# Mutating a minibinder against a ubiquitin-like domain-containing protein

Target, a ubiquitin-like domain-containing protein from Percomorphaceae: MKSPERGKTNLRVGVSKQLSCYKNPLHAHIFENSTEEILLSTTSFIQVALMEITITMLNGSCVTLTVNPGDTVASLKGLIQRQMNVPPQCQKLTICNGQVKILTDNSKPLSYYGLVSGSKVSLLVVEPVNIQVFLKNEKGQTSTYDIDPDETVQGFKSKVYSRERIPVDQQRLIYQGKEMMNGKLTDYGVEALGTIYLTLRLRGG

Starting minibinder, 68 residues: DEELIEELREFFRDLLRAVRRSGKPELYELMREKGEIVEALAREGRITRREAESFKRQAFRAVREALQ

This is the structural model for those sequences.
Amino acid sequence: MKSPERGKTNLRVGVSKQLSCYKNPLHAHIFENSTEEILLSTTSFIQVALMEITITMLNGSCVTLTVNPGDTVASLKGLIQRQMNVPPQCQKLTICNGQVKILTDNSKPLSYYGLVSGSKVSLLVVEPVNIQVFLKNEKGQTSTYDIDPDETVQGFKSKVYSRERIPVDQQRLIYQGKEMMNGKLTDYGVEALGTIYLTLRLRGG
Amino acid sequence: DEELIEELREFFRDLLRAVRRSGKPELYELMREKGEIVEALAREGRITRREAESFKRQAFRAVREALQ
């Protein structure tokens, strides 16, 4: 059965698709009726709410997106991910309205940054920031690891296993006197050029 | 970082000269516009040197590919 649900899902999907169609030429479908609708009809209410913006990249690629001024920066970054295949964490978005503004707060609406229909948004693609940390074993040997700032303790132990061949369950990682067990390395204060100490859990001893 | 800002200015100036010789005005305007944005971000301390180097490589690659 593929019939769409009549009550809710179908209405929402239909509304979304109709919304993108509208600048109604006659325009006049003007009073449309229900609430978020200041005149939600298919057409007029949605025209009031929507704007078109253009995203451009250094490589000359561009795309025009239809968005709501109340959409968040996070929502826009999700749309860009889907349309241009750039992960949100690799997106630095800017606009230039006399001054360059970076869309830094993912929770803010686009209108907070002054986006209007016709705005041009520059997408600068950044590589994920990696930090370098040191791992020092009980023999005093030091190894260097490049980690993502969001690296988890378990993910780091897996990297240590891959390189040092020490099973994850035998690894005890200590930073500034505190054993790291769960969560992110940064939850324990690990920062660039920090030293993590590796000791081994004893077996049979 | 005034050194980074001057490096970016010099890079994009040289890049734009090369693009001008190619006779591709849309590419020229794109590179000019993006260069101004990257420089502004550097003046405001909103990009790192590593990011700036990445942007320079991206711009160079885009120009190289467009001139093929």

The site is a set of target strands and neighboring loops, where hydrophobic L58, V100, I102, L124 and V126 lie near charged K92 and E127. The binder faces it with helix 2, helix 3 and the loop between them. Every structure and binding outcome here comes from computation, not measurement. Each design mutates the incumbent, the best design so far, and is compared with it.

1. Does binding survive R50V, E51L and F55M intact? No, predicted binding weakens sharply. All three sit on binder helix 3, where R50 grazes target P128, V129 and N130, E51 rests against V126, and F55 covers L58, L124 and V126. The variant has no reliable pose. Losing the aromatic ring may matter, but the loss of both charges could too. The starting design remains the incumbent.

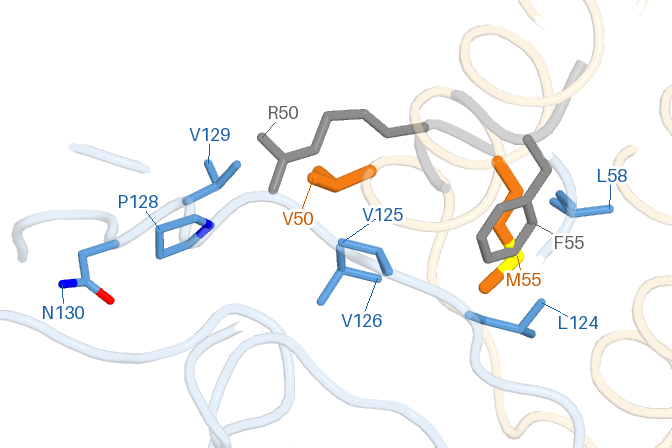
F55M and R50V near target L58, L124, V126 and P128, with old side chains gray, new ones orange and target residues blue. These views use one predicted model apiece and draw its polar contacts as dashes; a bond that most other predictions lack is treated as absent in the text.

2. Do S54R and F55K hurt binding to the target? Yes, predicted binding suffers badly. Binder S54 only brushes target E127, and although arginine could pair with that acid, the model cannot place the variant with confidence. Lysine at 55 would bring a charge to the hydrophobic patch that F55 covers, a plausible cost. Neither mutation is kept.

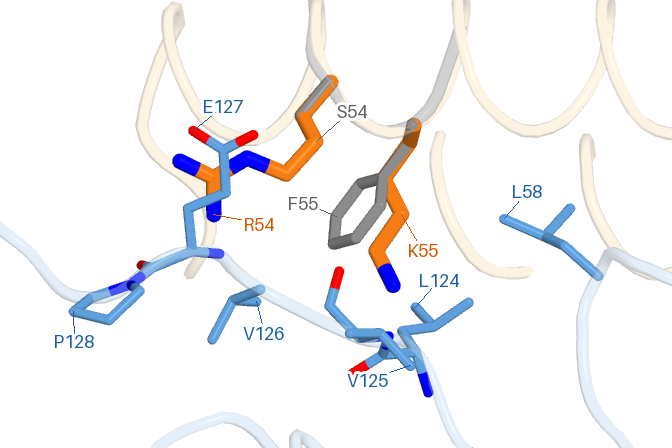
F55K and S54R near target L58, L124, V126 and E127, with the variant laid onto the earlier pose.

3. Do R50S and S54Y help or harm binding? They harm it greatly, by prediction. Both binder positions make only glancing contact with the target loop from E127 to N130, and the variant finds no dependable pose. Such faint contacts do not explain so large a loss. The incumbent stays.

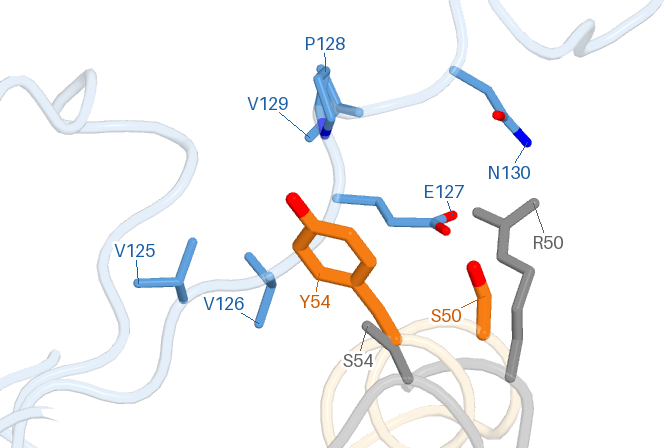
S54Y and R50S beside the target stretch from V125 to N130.

4. Say we engineer in L30A, I47K and R50K: gain, loss or no real change? A large predicted loss. Binder L30, on helix 2, skims target M57 through G60, loop residue I47 leans on target K92, and R50 is peripheral. The variant's placement is uncertain. A lysine at 47 might repel K92, though nothing separates that from the other mutations. All are dropped.

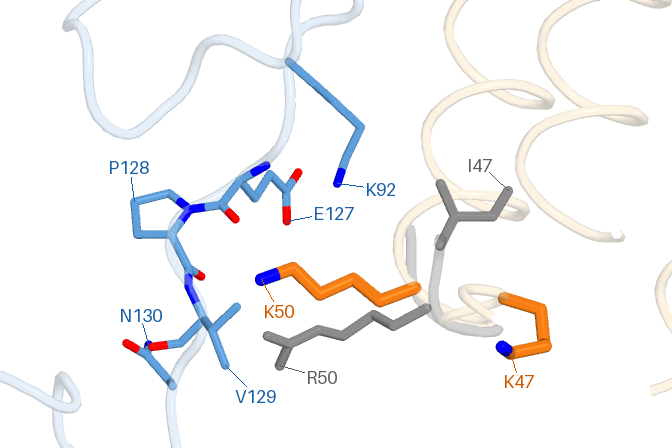
R50K and I47K near target K92 and E127 through N130, with the variant laid onto the earlier pose.

5. Does binding come through K34V and E51Y intact? No, it is predicted to fall steeply. Binder K34, on helix 2, hydrogen-bonds to target T56 and S122 and lies against L58, while E51 touches V126. No trustworthy pose emerges. Valine is short and a poor helix former, and tyrosine replaces an acid with a bulky ring, so either could contribute. The incumbent holds.

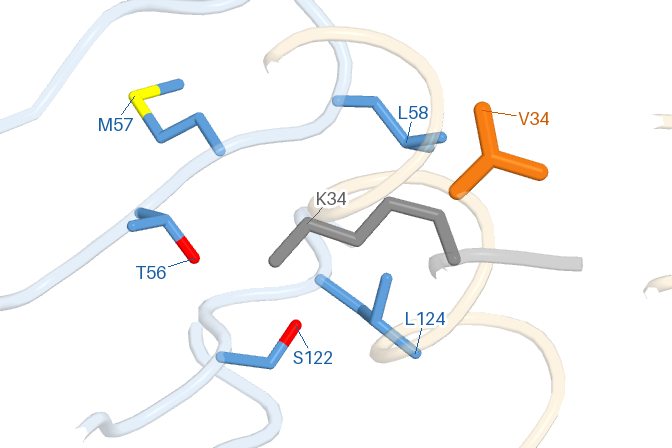
K34V near target T56, L58 and S122, with the variant laid onto the earlier pose.

6. Would I47Q and A62S hurt binding? No, they are predicted to help. On binder helix 3, S62 keeps alanine's contact with target N59 and adds a hydrogen bond to the L58 backbone. Q47 touches target K92 more lightly than isoleucine does, and binder L41 loses contact with target T94. The new hydrogen bond may outweigh those losses, but the gain belongs to the pair. Both mutations enter the incumbent.

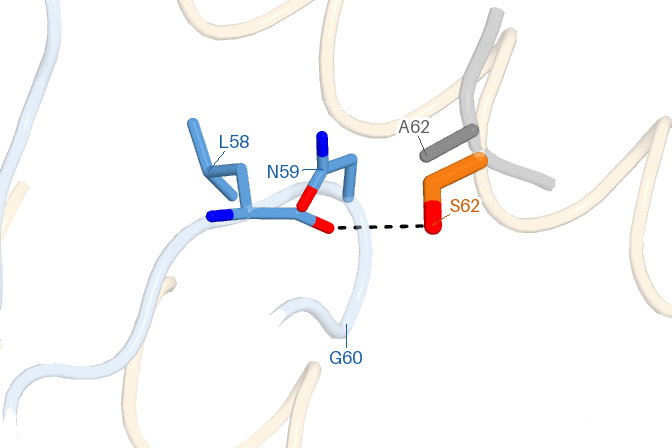
A62S beside target L58, N59 and G60.

7. Do A40S and E44K help or harm? They do considerable harm to predicted binding. On binder helix 2, A40 sits against target V100 and E44 just reaches it. The variant cannot be placed reliably. Serine puts a hydroxyl against a hydrophobic side chain, a likely poor match, while the charge reversal at 44 may add its own cost. Neither is retained.

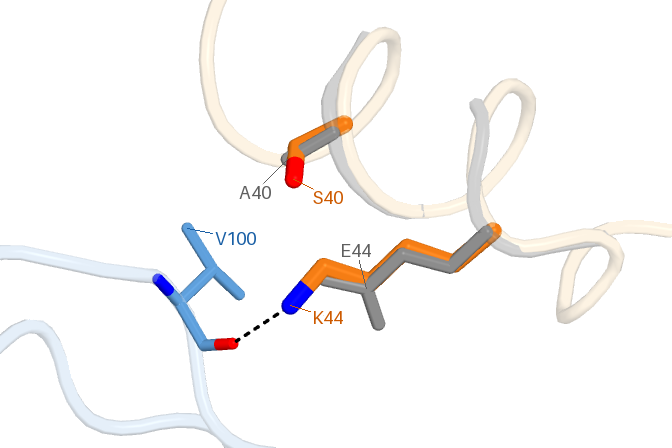
A40S and E44K beside target V100.

8. With E51I, Q58L and A59V, is there a gain, a loss or no real change? A heavy loss is predicted. In the incumbent, binder E51 forms a salt bridge with target K92, Q58 hydrogen-bonds to the V125 backbone, and A59 grazes L58. The variant's pose is unresolved. Isoleucine and leucine side chains can make neither polar link, which probably counts against them. The incumbent is unchanged.

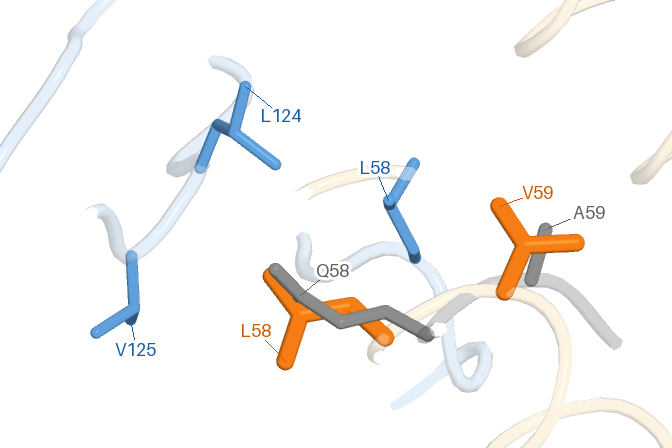
Q58L and A59V near target L58, L124 and V125.

9. Is binding intact after K34Y, R46N and F55N? No, the prediction is much weaker. Binder Y34 lies against target L58 and L124 but lacks lysine's hydrogen bonds to T56 and S122. Loop residue N46 keeps arginine's backbone hydrogen bond to K92 and its contact with I102. N55 only skims L124 and V125, where phenylalanine covers L58, L124 and V126. Binder M31 gains target L58, but V38 and Q58 lose contacts. Thinner hydrophobic cover is a likely cause, and the set is discarded.

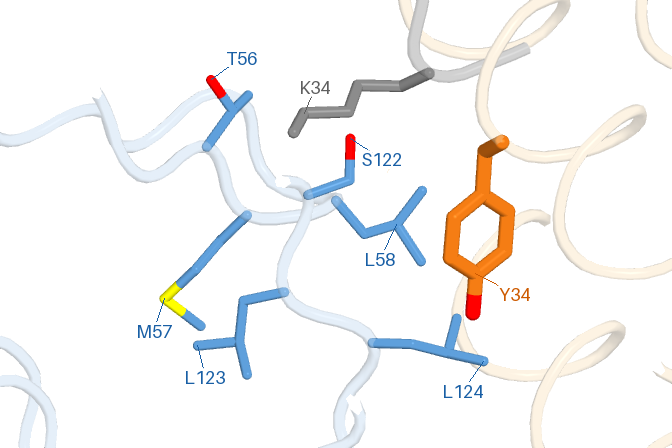
K34Y near target T56, L58, S122 and L124.

10. Does binding suffer with K34Q and S62I? No, predicted binding actually improves. Binder Q34 keeps contact with target L58 but gives up the hydrogen bonds to T56 and S122. I62 trades serine's hydrogen bond for packing against L58 while still touching N59. Binder L30 now meets target N59 and G60, and I37 shifts from V100 to L124, while F55 leaves L58 and E33 loses its salt bridge to K120. Better nonpolar packing around the L58 loop may repay the lost bonds, which are evidently dispensable here. Both mutations are carried forward.

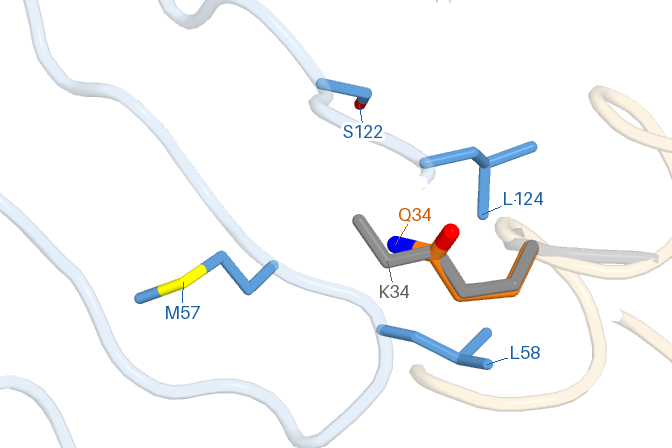
K34Q near target M57, L58, S122 and L124, with the old binder laid onto the new pose.

11. Do E36M and F55K help or harm binding? They harm it severely in the prediction, and no credible pose remains. Binder E36, on helix 2, has no lasting target contact, whereas F55 rests on L124, V125 and V126. Suspicion therefore falls on placing a charge against those nonpolar residues, although F55K is not tested alone. The incumbent stands.

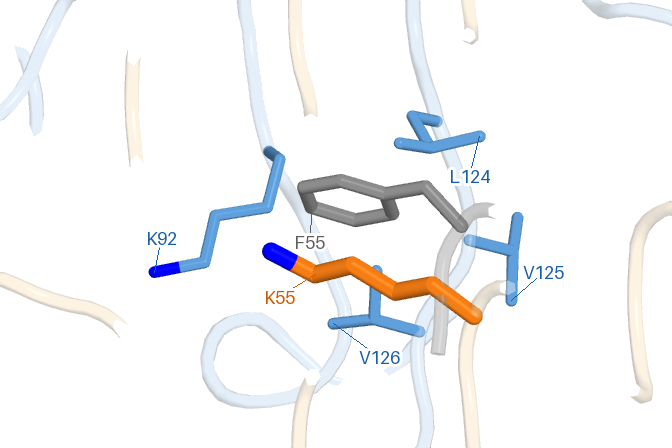
F55K near target K92, L124, V125 and V126.

12. Suppose we introduce K24Y, I37W and A59V: gain, loss or no real change? A major predicted loss. Binder K24 lies in a loop with no regular target contact, I37 on helix 2 fits against target T94 and L124, and A59 lightly touches L58. The model settles on no firm pose. Tryptophan may be too large for the space at 37, though A59V also appears in the losing design 8. None is kept.

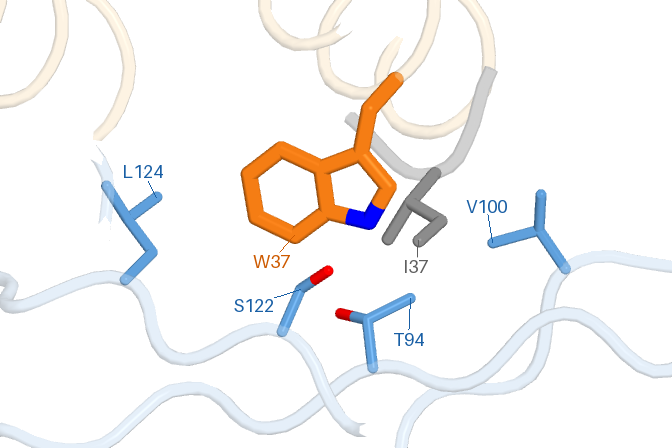
I37W near target T94, V100, S122 and L124.

13. Does binding withstand R46E, F55K and R61E? No, it is expected to weaken drastically. Binder R46 lies along target I102 and T104, F55 covers L124 through V126, and R61 on helix 3 forms a salt bridge with E127. The variant has no convincing pose. Glutamate at 61 would set acid against acid, plausibly compounding the loss of the ring at 55. The incumbent carries on.

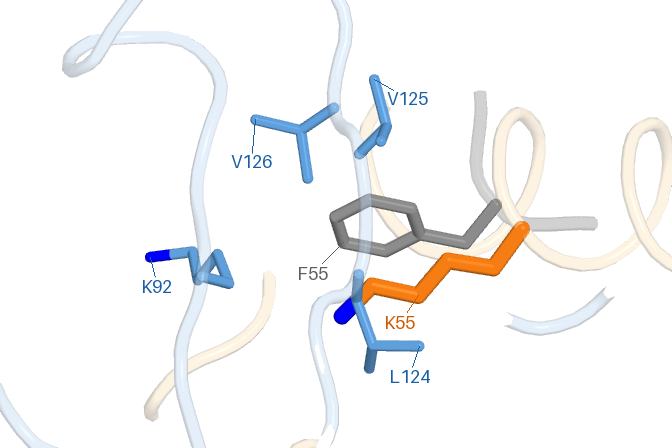
F55K beside target K92 and L124 through V126.

14. Do S54L, R61E and E65R hurt binding? Yes, predicted binding drops a long way. Target E127 is held twice in the incumbent, by a hydrogen bond from binder S54 to its backbone and by the salt bridge from R61. Binder E65 makes no consistent contact. The new pose is unreliable, perhaps because leucine and glutamate can preserve neither hold. These mutations are dropped.

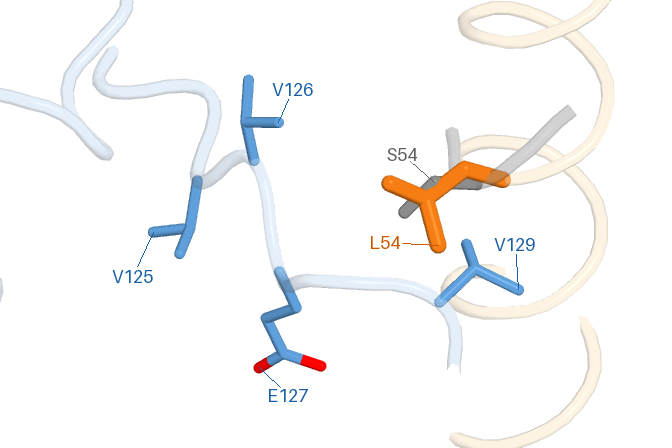
S54L near target V125, V126, E127 and V129.

15. Do Q47E and Q58Y help or harm? They harm predicted binding substantially. Binder E47 gains a salt bridge with target K92. Y58 touches target L58 and V125 but loses glutamine's hydrogen bond to the V125 backbone and its contact with E127. Elsewhere, binder M31 and Q34 gain contacts, while L30 leaves target N59 and G60 and A40 leaves V100. The larger ring may unsettle the fit by more than a salt bridge repays. The incumbent keeps both glutamines.

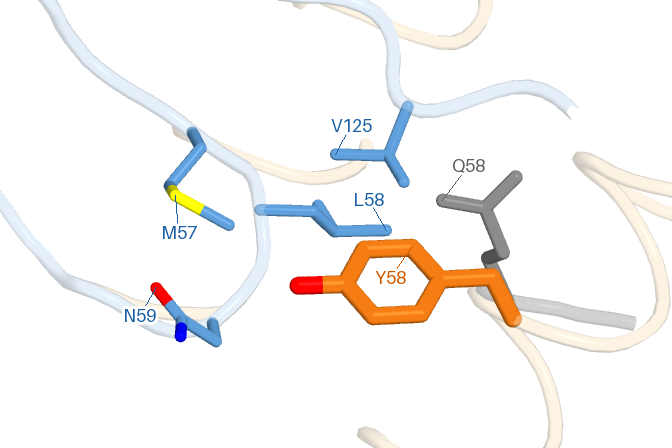
Q58Y near target L58, N59 and V125, with the old binder laid onto the new pose.

16. Say we make E26L, Q34L and V38Y: gain, loss or no real change? A large loss, as modelled. On binder helix 2, E26 has no stable target contact, Q34 touches target L58, and V38 touches L124. The variant cannot be positioned confidently. Tyrosine might crowd L124, but the contacts do not identify a cause. The incumbent remains.

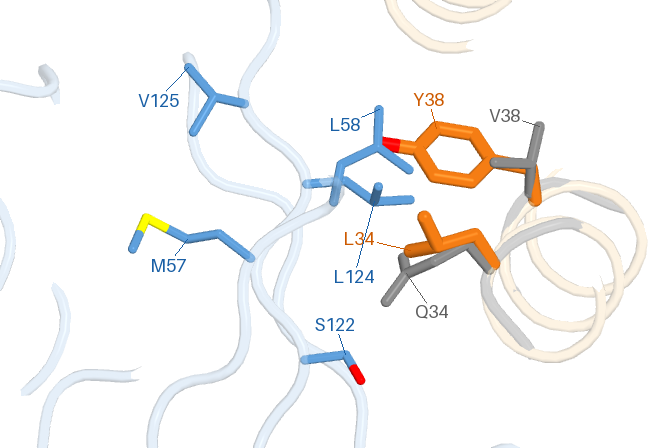
Q34L and V38Y near target L58, S122 and L124, with the variant laid onto the earlier pose.

17. Does binding survive L30H, V38I and A40V intact? Yes, and it is predicted to improve. Binder L30 simply rests on target N59 and G60, whereas H30 hydrogen-bonds to the backbone of M57, L58 and G60 and packs against L58 and G60. I38 maintains contact with L124, and V40 extends alanine's reach from V100 to I102 as well, although binder I37 loses L124. Backbone recognition and slightly fuller hydrophobic packing could both contribute. All three join the incumbent.

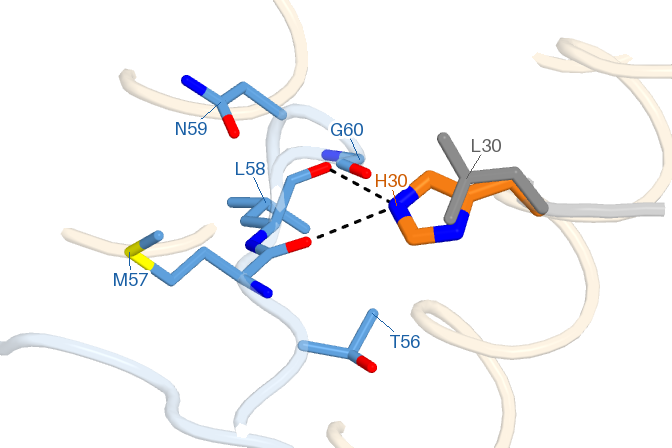
L30H beside target T56 through G60.

18. On this incumbent, do S54R and F55K hurt binding? Yes, predicted binding suffers greatly. Binder R54 exchanges serine's hydrogen bond to the target E127 backbone for a salt bridge with E127. K55 touches L124 and hydrogen-bonds to the V125 backbone but loses V126. Binder E33 regains its salt bridge with target K120, yet H30, I38 and L41 lose packing against target L58, L124 and K92, respectively. The added polar links apparently cannot make up for the lost packing, and neither mutation is kept.

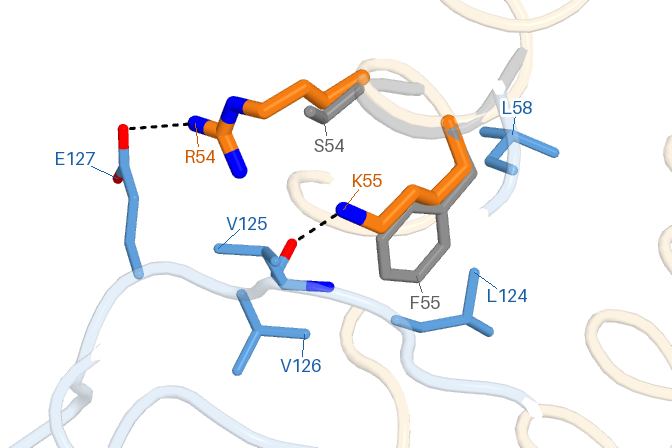
F55K and S54R near target L124, V125, V126 and E127, with the old binder laid onto the new pose.

The best overall is design 17, which carries L30H, K34Q, V38I, A40V, I47Q and A62I relative to the start. Its predicted binding is far better than the starting design's, and its interface is modelled with confidence.

Final sequence: DEELIEELREFFRDLLRAVRRSGKPELYEHMREQGEIIEVLAREGRQTRREAESFKRQAFRIVREALQ

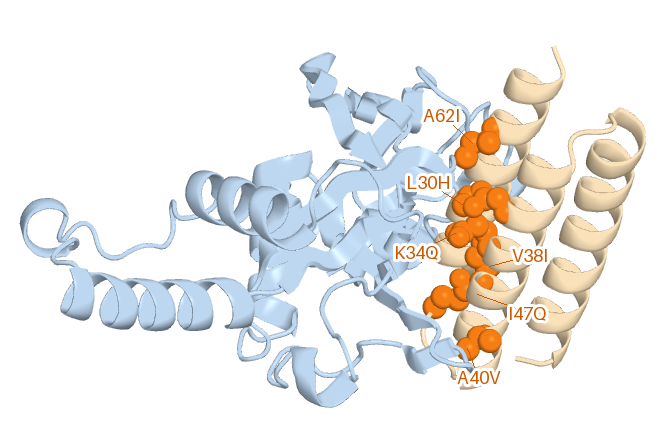
The whole final complex, with the target pale blue, the binder pale orange and side chains that differ from the start as orange spheres.

The predictions favor a binder that covers this target's hydrophobic strands with closely fitted side chains. Binder F55 lies over target L124 and V126, and every design replacing it fares much worse, though always alongside other mutations. Medium-sized aliphatic residues supply the rest: binder I37, V40 and L41 across target T94, V100 and I102, I38 against L124, and I62 against L58 and N59.

Around that core, the predictions favor polar groups that meet the target backbone: binder H30 at the M57 to G60 turn, Q58 at V125 and S54 at E127. Binder Q34 adds packing against L58, and R46 lies along I102 and T104. Charges complement the rim, with binder E51 opposite target K92, R61 opposite E127 and R50 opposite D148.

Since every design changes several residues, the cautions are inferences. The predictions argue against a charged or small polar residue at binder position 55, bulky aromatics at 34, 37, 38, 54 or 58, an acid at 61, and any new salt bridge bought at the expense of packing.